Substitutions in a minibinder against an octopus F5/8 type C domain-containing protein

Target sequence: MLDLALSENGTKIGLATSSDEEYPPENIIDGKTETFWTMTGLFPQEFVLSFPSLMEINEIAILCCNVADLRIESSMKSSLDNDDWNFLAESTLPMLESELTEEKFLVNAKVQYLRFLILSGHDSFASVHKVTINGTSVR

Starting 70-residue minibinder: DIYRKMQAVVLKHFVRPLMREYPGARITVRRDRDEDGRPILVVTVTDEDGNETTYIFRADENLEDIEIER

Backbone model:
Amino acid sequence: MLDLALSENGTKIGLATSSDEEYPPENIIDGKTETFWTMTGLFPQEFVLSFPSLMEINEIAILCCNVADLRIESSMKSSLDNDDWNFLAESTLPMLESELTEEKFLVNAKVQYLRFLILSGHDSFASVHKVTINGTSVR
Amino acid sequence: DIYRKMQAVVLKHFVRPLMREYPGARITVRRDRDEDGRPILVVTVTDEDGNETTYIFRADENLEDIEIER
């Protein structure tokens, strides 16, 4: 299976509500656990992945630190006209001091965009180290 | 609190339409303050060719007017 989240596979960051030159949002999609995107300031925060084409996905994994309330939504390119985000998953992640938390979601959706809403955190900042997405391109 | 409200408006009325119009663009939002210490949001849009445009959003104390500058 192909990891659809990787930038080497054409996936891009479409939106990030925090951007630090040292910890840019592209660190989420480089396949490395040691790089991260950091969120400093008030919640909510979000980032959006833009796939190079329509994808059919079945699993999302996120590796992060200090993220508490997380919500994941999707959209198809044609459905953005009316702010149509479809709910996929949500979780409240545990607080693990100085350790990364990995959460996995089983989903079934056709997506052009994935929206990750970080609604709250365990600290004044949070980080996302990696997202992994299993699925296939839709023909 | 003021940033949260500003962000909600900017995301809904500026960023979402821009994502529809330019689906390959990279959009980032940054919280900052202007030279007078007033809160601003700085939105940077990078197109697929790497051309960067920066927009600055300001609100008055009551969030009744949000002004856009380039």

All structures here were computed, and every verdict on binding is a prediction from a modeled interface, with nothing measured.

Round 1 put D1->K and T28->N into the starting design, and the complex was predicted to be far less stable. Binder D1 had only grazed target L42, while T28, on the binder's first strand, had rested against target S19. The variant could not be placed reliably on the target, and neither substitution could be blamed individually.

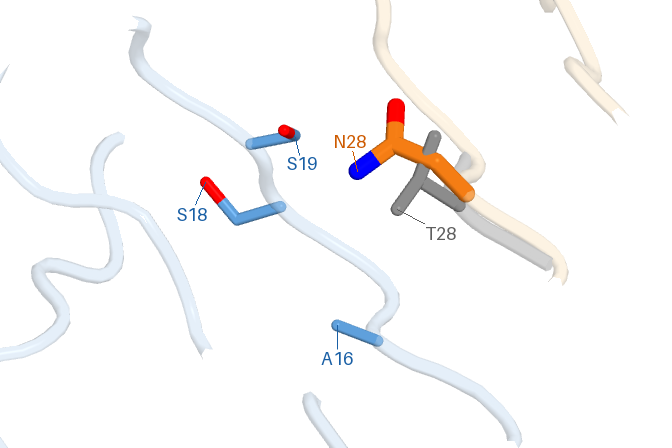
T28->N overlaid on the earlier pose near target A16, S18 and S19, with the old side chain gray, the new one orange and target residues blue. Only one of the repeated predictions is pictured each time, with dashes for its possible hydrogen bonds; the text follows the consensus of the predictions, so the two can differ.

With R16->D and R20->E, both in the binder's first helix, the modeled hold on the target was far weaker. R16 had sat near the like charge of target R115, and R20 had lain against target L80, hydrogen bonding to its backbone. No dependable pose emerged. Acids may have been unwelcome so close to target D81, D83 and D84.

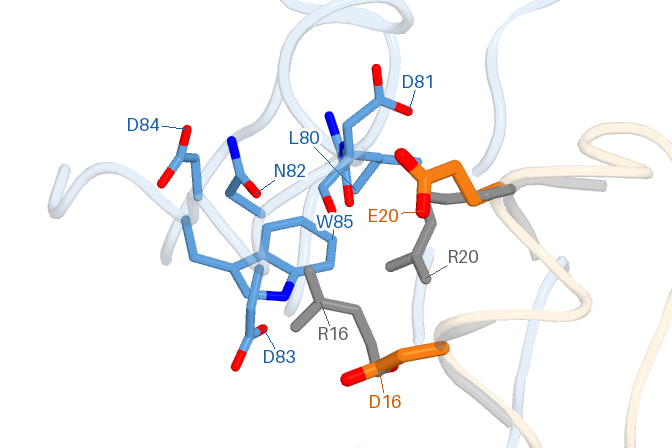
R16->D and R20->E overlaid on the earlier pose, beside target residues L80 through W85.

The L11->D, R31->H variant was predicted to bind far less tightly than the running best. On the helix, L11 had covered target L15 and T17; on the strand, R31 had leaned on target L42 and hydrogen bonded to its backbone. The new placement was uncertain. Burying a charge against a leucine was a plausible cost, though H31 may have contributed.

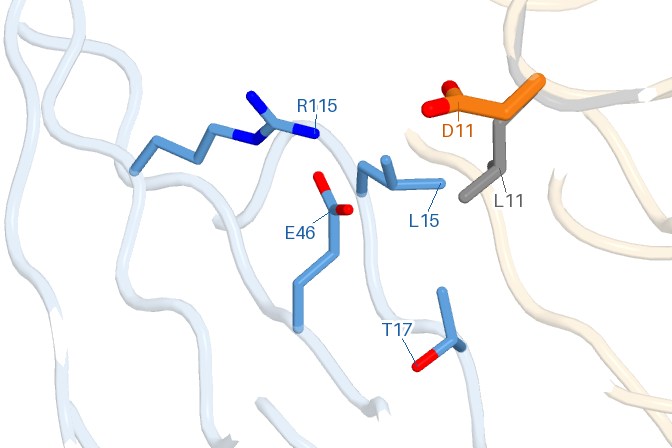
L11->D overlaid on the earlier pose, with target L15, T17, E46 and R115.

R26->Q, in round 4, lowered the binder's expected affinity. This strand arginine had lain along target E26 and formed a salt bridge with it. The variant had no trustworthy pose, but glutamine is polar without being charged, so losing the ion pair was a likely cause.

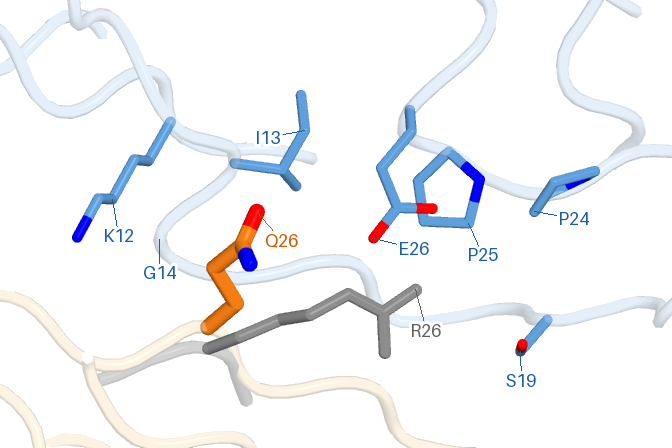
R26->Q and its target surroundings, including K12, P25 and E26.

Once the binder acquired D1->F and Q7->A, the computed complex was far less stable. D1 had contributed little, whereas helix residue Q7 had touched target T17 and hydrogen bonded to the backbone of target P44. Alanine cannot supply that side-chain bond, which made it the likelier culprit, though the paired substitutions and an unresolved pose left this open.

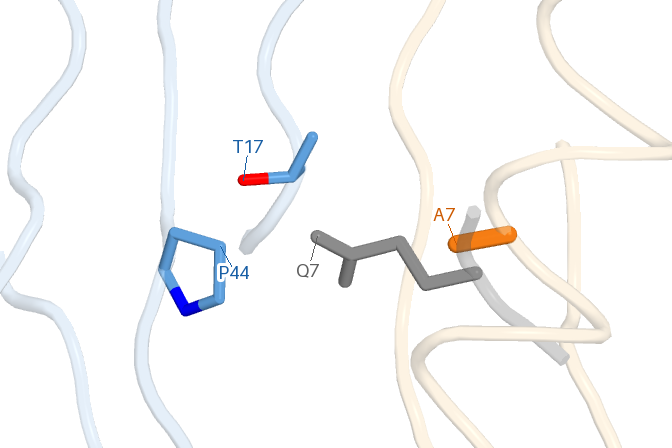
Q7->A with target T17 and P44.

With R16->I alone, the target was predicted to be held more weakly. Isoleucine removed the like-charge pairing with target R115, yet the binder found no convincing placement. Any relief of repulsion was apparently not enough.

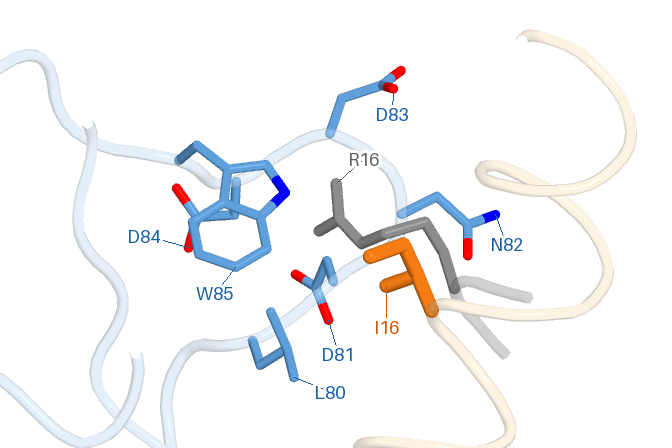
R16->I beside target residues L80 through W85.

The M19->T variant was modeled as binding less tightly than the running best. From the helix, M19 had reached a hydrophobic patch formed by target L15 and V48. The new pose was unclear, but a short, partly polar threonine would probably have left that patch uncovered.

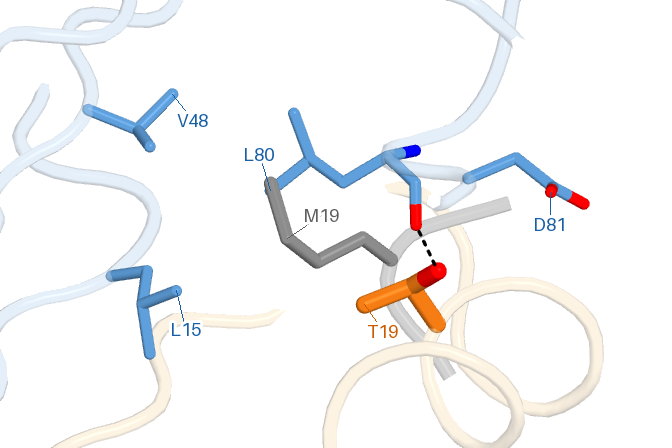
M19->T with target L15, V48, L80 and D81.

Round 8 combined R20->L with I27->V and reduced the predicted affinity. Binder R20 had hydrogen bonded to the backbone of target L80, which a leucine side chain cannot do. Binder I27 had paired its backbone with target G14 and A16 and set its side chain on target L15, where valine would offer less surface. Without a reliable pose, either loss could have been responsible.

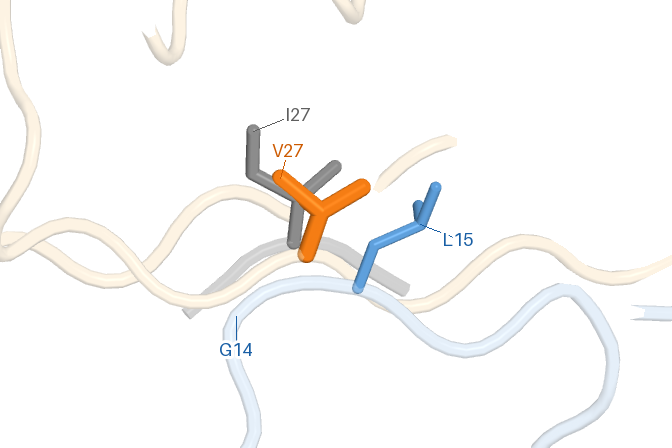
I27->V overlaid on the earlier pose, with target G14 and L15.

Given M19->L, the complex was expected to be far less stable. The binder could no longer be positioned with any certainty, although leucine kept the hydrophobic character that had met target L15 and V48. Together with the threonine result, this suggested that methionine's reach or flexibility mattered.

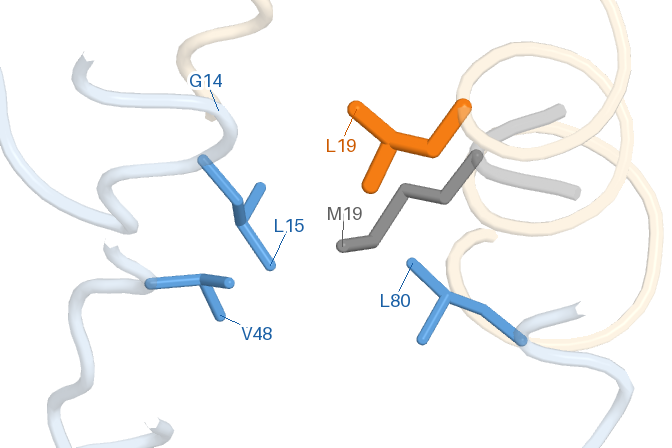
M19->L with target G14, L15, V48 and L80.

With T28->I and R31->F, the modeled hold on the target was tighter. Binder I28 kept threonine's contact with target S19 and also reached target P25. F31 gave up arginine's hydrogen bond and packing at target L42 and made no consistent contact in this model. Isoleucine suits both a strand and a proline neighbor, so it may have driven the gain, but it was never tested alone. Both substitutions were carried forward in the new running best.

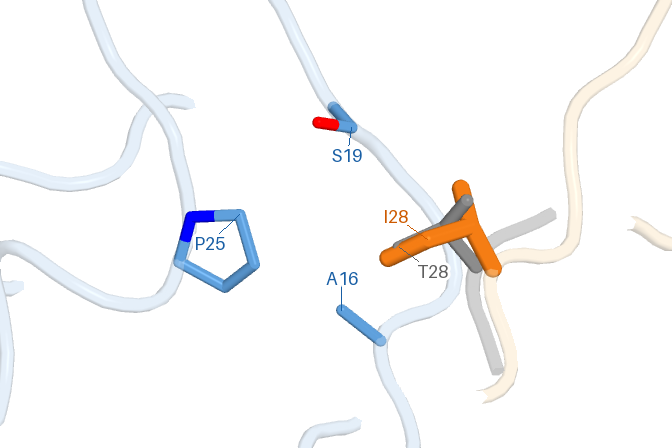
T28->I with target A16, S19 and P25.

The R16->K, I28->L variant was predicted to bind far less tightly than that design. Binder R16 had by now settled against target W85. Lysine kept this contact and added a salt bridge to target D83, but sat near the positive R115. Binder L28 touched target S19 and P25 just as isoleucine had. The contacts did not explain so large a drop.

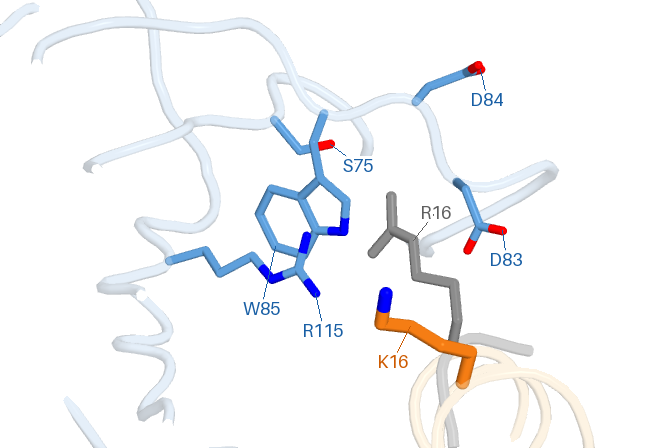
R16->K with target D83, D84, W85 and R115.

R26->K with E48->D, in round 12, lowered the expected affinity. Binder K26 still formed the salt bridge to target E26, and the loop acid at binder position 48 merely brushed target K12 both before and after. Binder I28, however, lost contact with target S19. Keeping both charges was not enough, perhaps because the strand sat slightly differently.

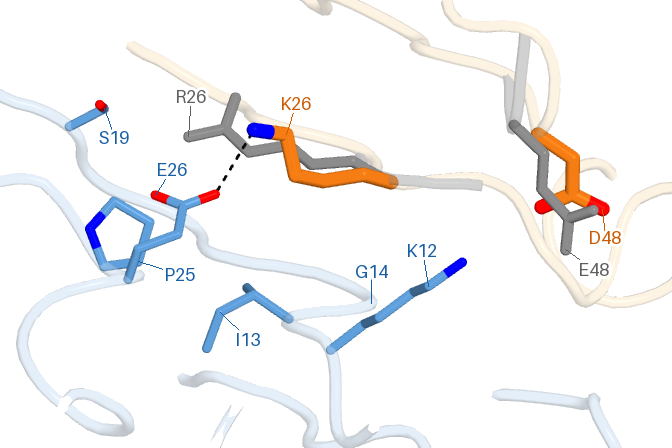
R26->K and E48->D, with target residues including K12, S19 and E26.

When the binder took on M19->W and R26->G, the computed complex was less stable. Tryptophan spread over target G14, V48, S78, S79, L80 and Y113, with hydrogen bonds to G14 and S78, while glycine lost the salt bridge and only skimmed target I13 and G14. The whole binder shifted. Its Q7 exchanged the bond to target P44 for bonds to T17 and Q45, and its V29 gained a backbone bond to target S19, but its L11 and V15 both left target L15. The new contacts apparently did not repay the losses.

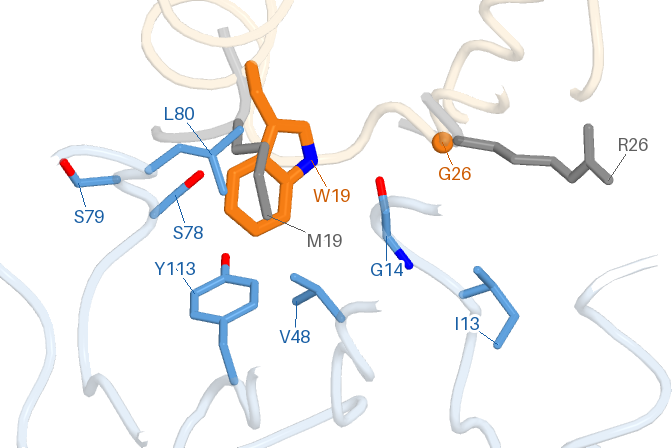
M19->W and R26->G, with target residues including G14, V48, S78, L80 and Y113.

With Q7->H and R26->L, the target was predicted to be held far more weakly. Binder Q7 had hydrogen bonded to the backbone of target P44 and R26 had paired with target E26, so two separate polar anchors changed together. No credible pose remained to show which mattered more.

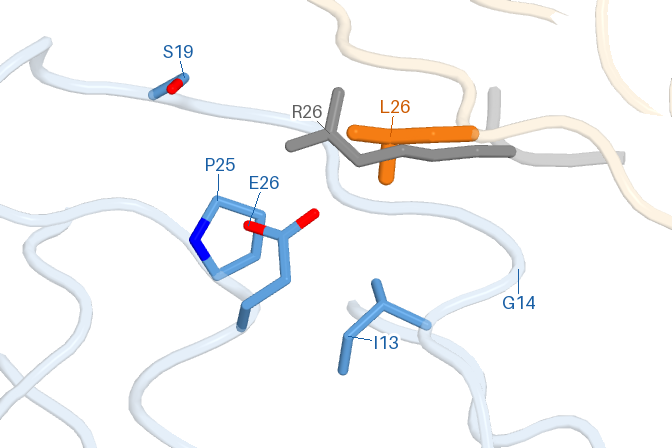
R26->L with target residues including S19, P25 and E26.

The L11->A, R16->K variant was modeled as binding far less tightly than the running best, and its placement was unresolved. Alanine was probably too small to replace L11 against target L15 and T17, while lysine displaced the arginine resting on target W85. Both variants containing K16 had now fared badly, though each carried another substitution.

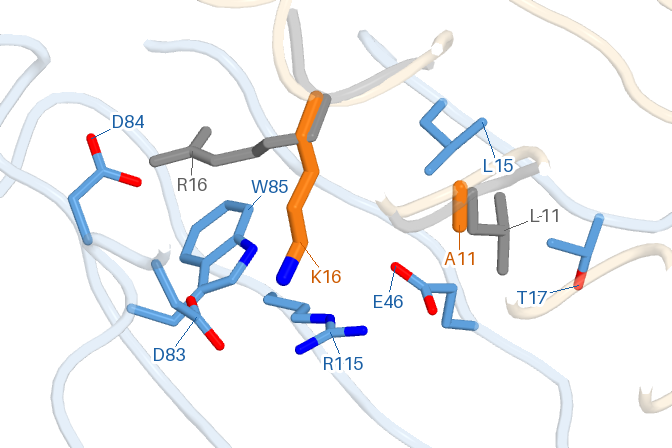
R16->K and L11->A overlaid on the earlier pose, with target residues including L15, T17, W85 and R115.

R26->P, in round 16, sharply reduced the predicted affinity and left the pose undetermined. Proline could not form the salt bridge to target E26. It may also have distorted the binder strand right beside I27, whose backbone had paired with the target.

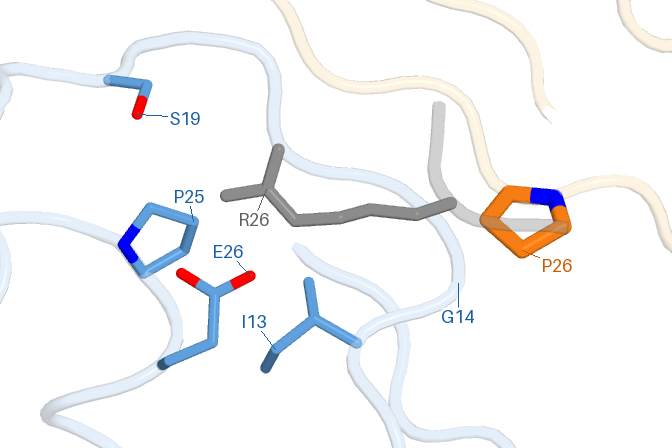
R26->P with target I13, G14, S19, P25 and E26.

Given R26->G alone, the complex was expected to be far less stable. The binder lost the side chain that had paired with target E26 and had no well-defined pose. The same glycine had cost less alongside M19->W, which suggested that the tryptophan had partly compensated.

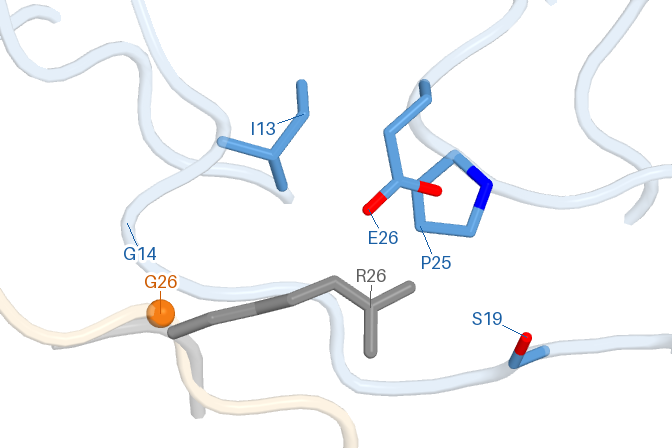
R26->G with target residues including G14, P25 and E26.

With R16->Y, the modeled hold on the target was far tighter. Where arginine had rested on target W85, tyrosine lay against L15, E46 and W85 and hydrogen bonded to E46 and R115. Binder L11 moved from target T17 to E46, and binder M19 gained target Y113. A neutral ring tipped with a hydroxyl seemed to suit this mixed site, covering its nonpolar surface while bonding to both charges, which aspartate, isoleucine and lysine could not do. Y16 was carried forward in the new running best.

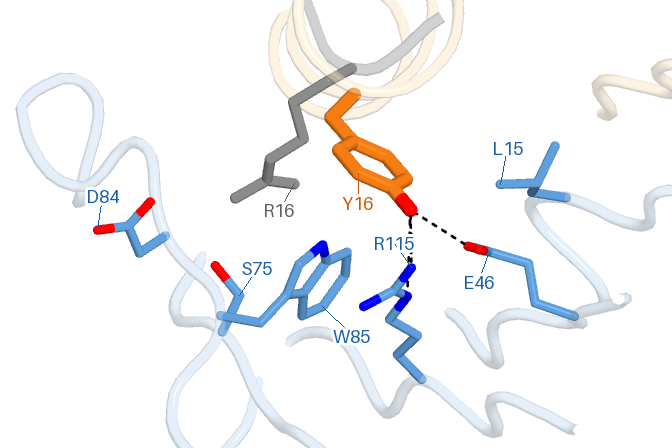
R16->Y with target residues including L15, E46, W85 and R115.

The G24->D variant was predicted to bind about as tightly as the running best. This binder loop position went from hardly touching target K12 to forming a salt bridge with it, while binder M19 lost contact with target G14. An exposed ion pair often gains little against water, and the two effects may have canceled. The glycine was retained.

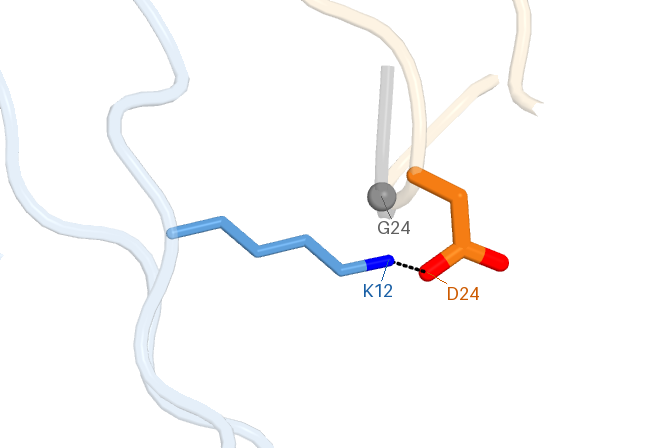
G24->D with target K12.

The best design overall came from round 18 and differed from the start by R16->Y, T28->I and R31->F. It was predicted to bind far better than the starting design, with a confidently modeled interface.

Final sequence: DIYRKMQAVVLKHFVYPLMREYPGARIIVRFDRDEDGRPILVVTVTDEDGNETTYIFRADENLEDIEIER

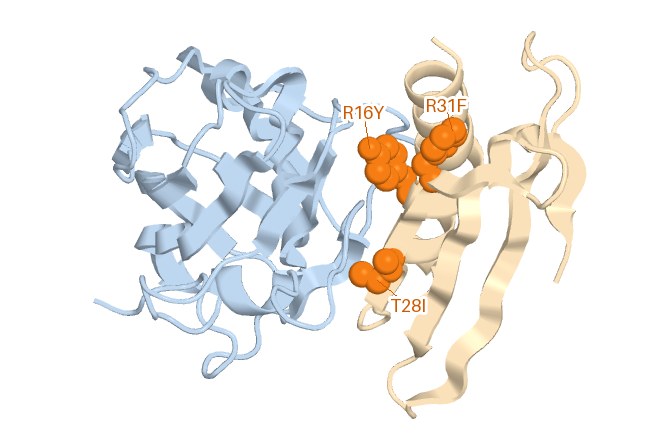
The whole final complex, with the target pale blue, the binder pale orange and the side chains that differ from the start as orange spheres.

For this target, the predictions favored a binder strand paired with the backbone of target G14 and A16 through I27 and V29, alongside a helix that helped cover target L15 with L11, V15 and Y16. The clearest gain came from tyrosine at binder position 16, resting on target W85 and hydrogen bonding to E46 and R115. Methionine was preferred at binder position 19, reaching target V48 and Y113, and arginine at 26, paired with target E26. Binder Q7 was best left bonded to the backbone of target P44, and R20 best left in place, though both were only changed in pairs. Binder I28 and F31 were favored together, lying against target S19 and L42 respectively in the final model.

The predictions argued against replacing binder R26, especially with glycine or proline, and against threonine or leucine at 19. Variants with a small or charged residue at binder position 11, or with aspartate, isoleucine or lysine at 16, also fared worse. An extra salt bridge was no guarantee of tighter predicted binding.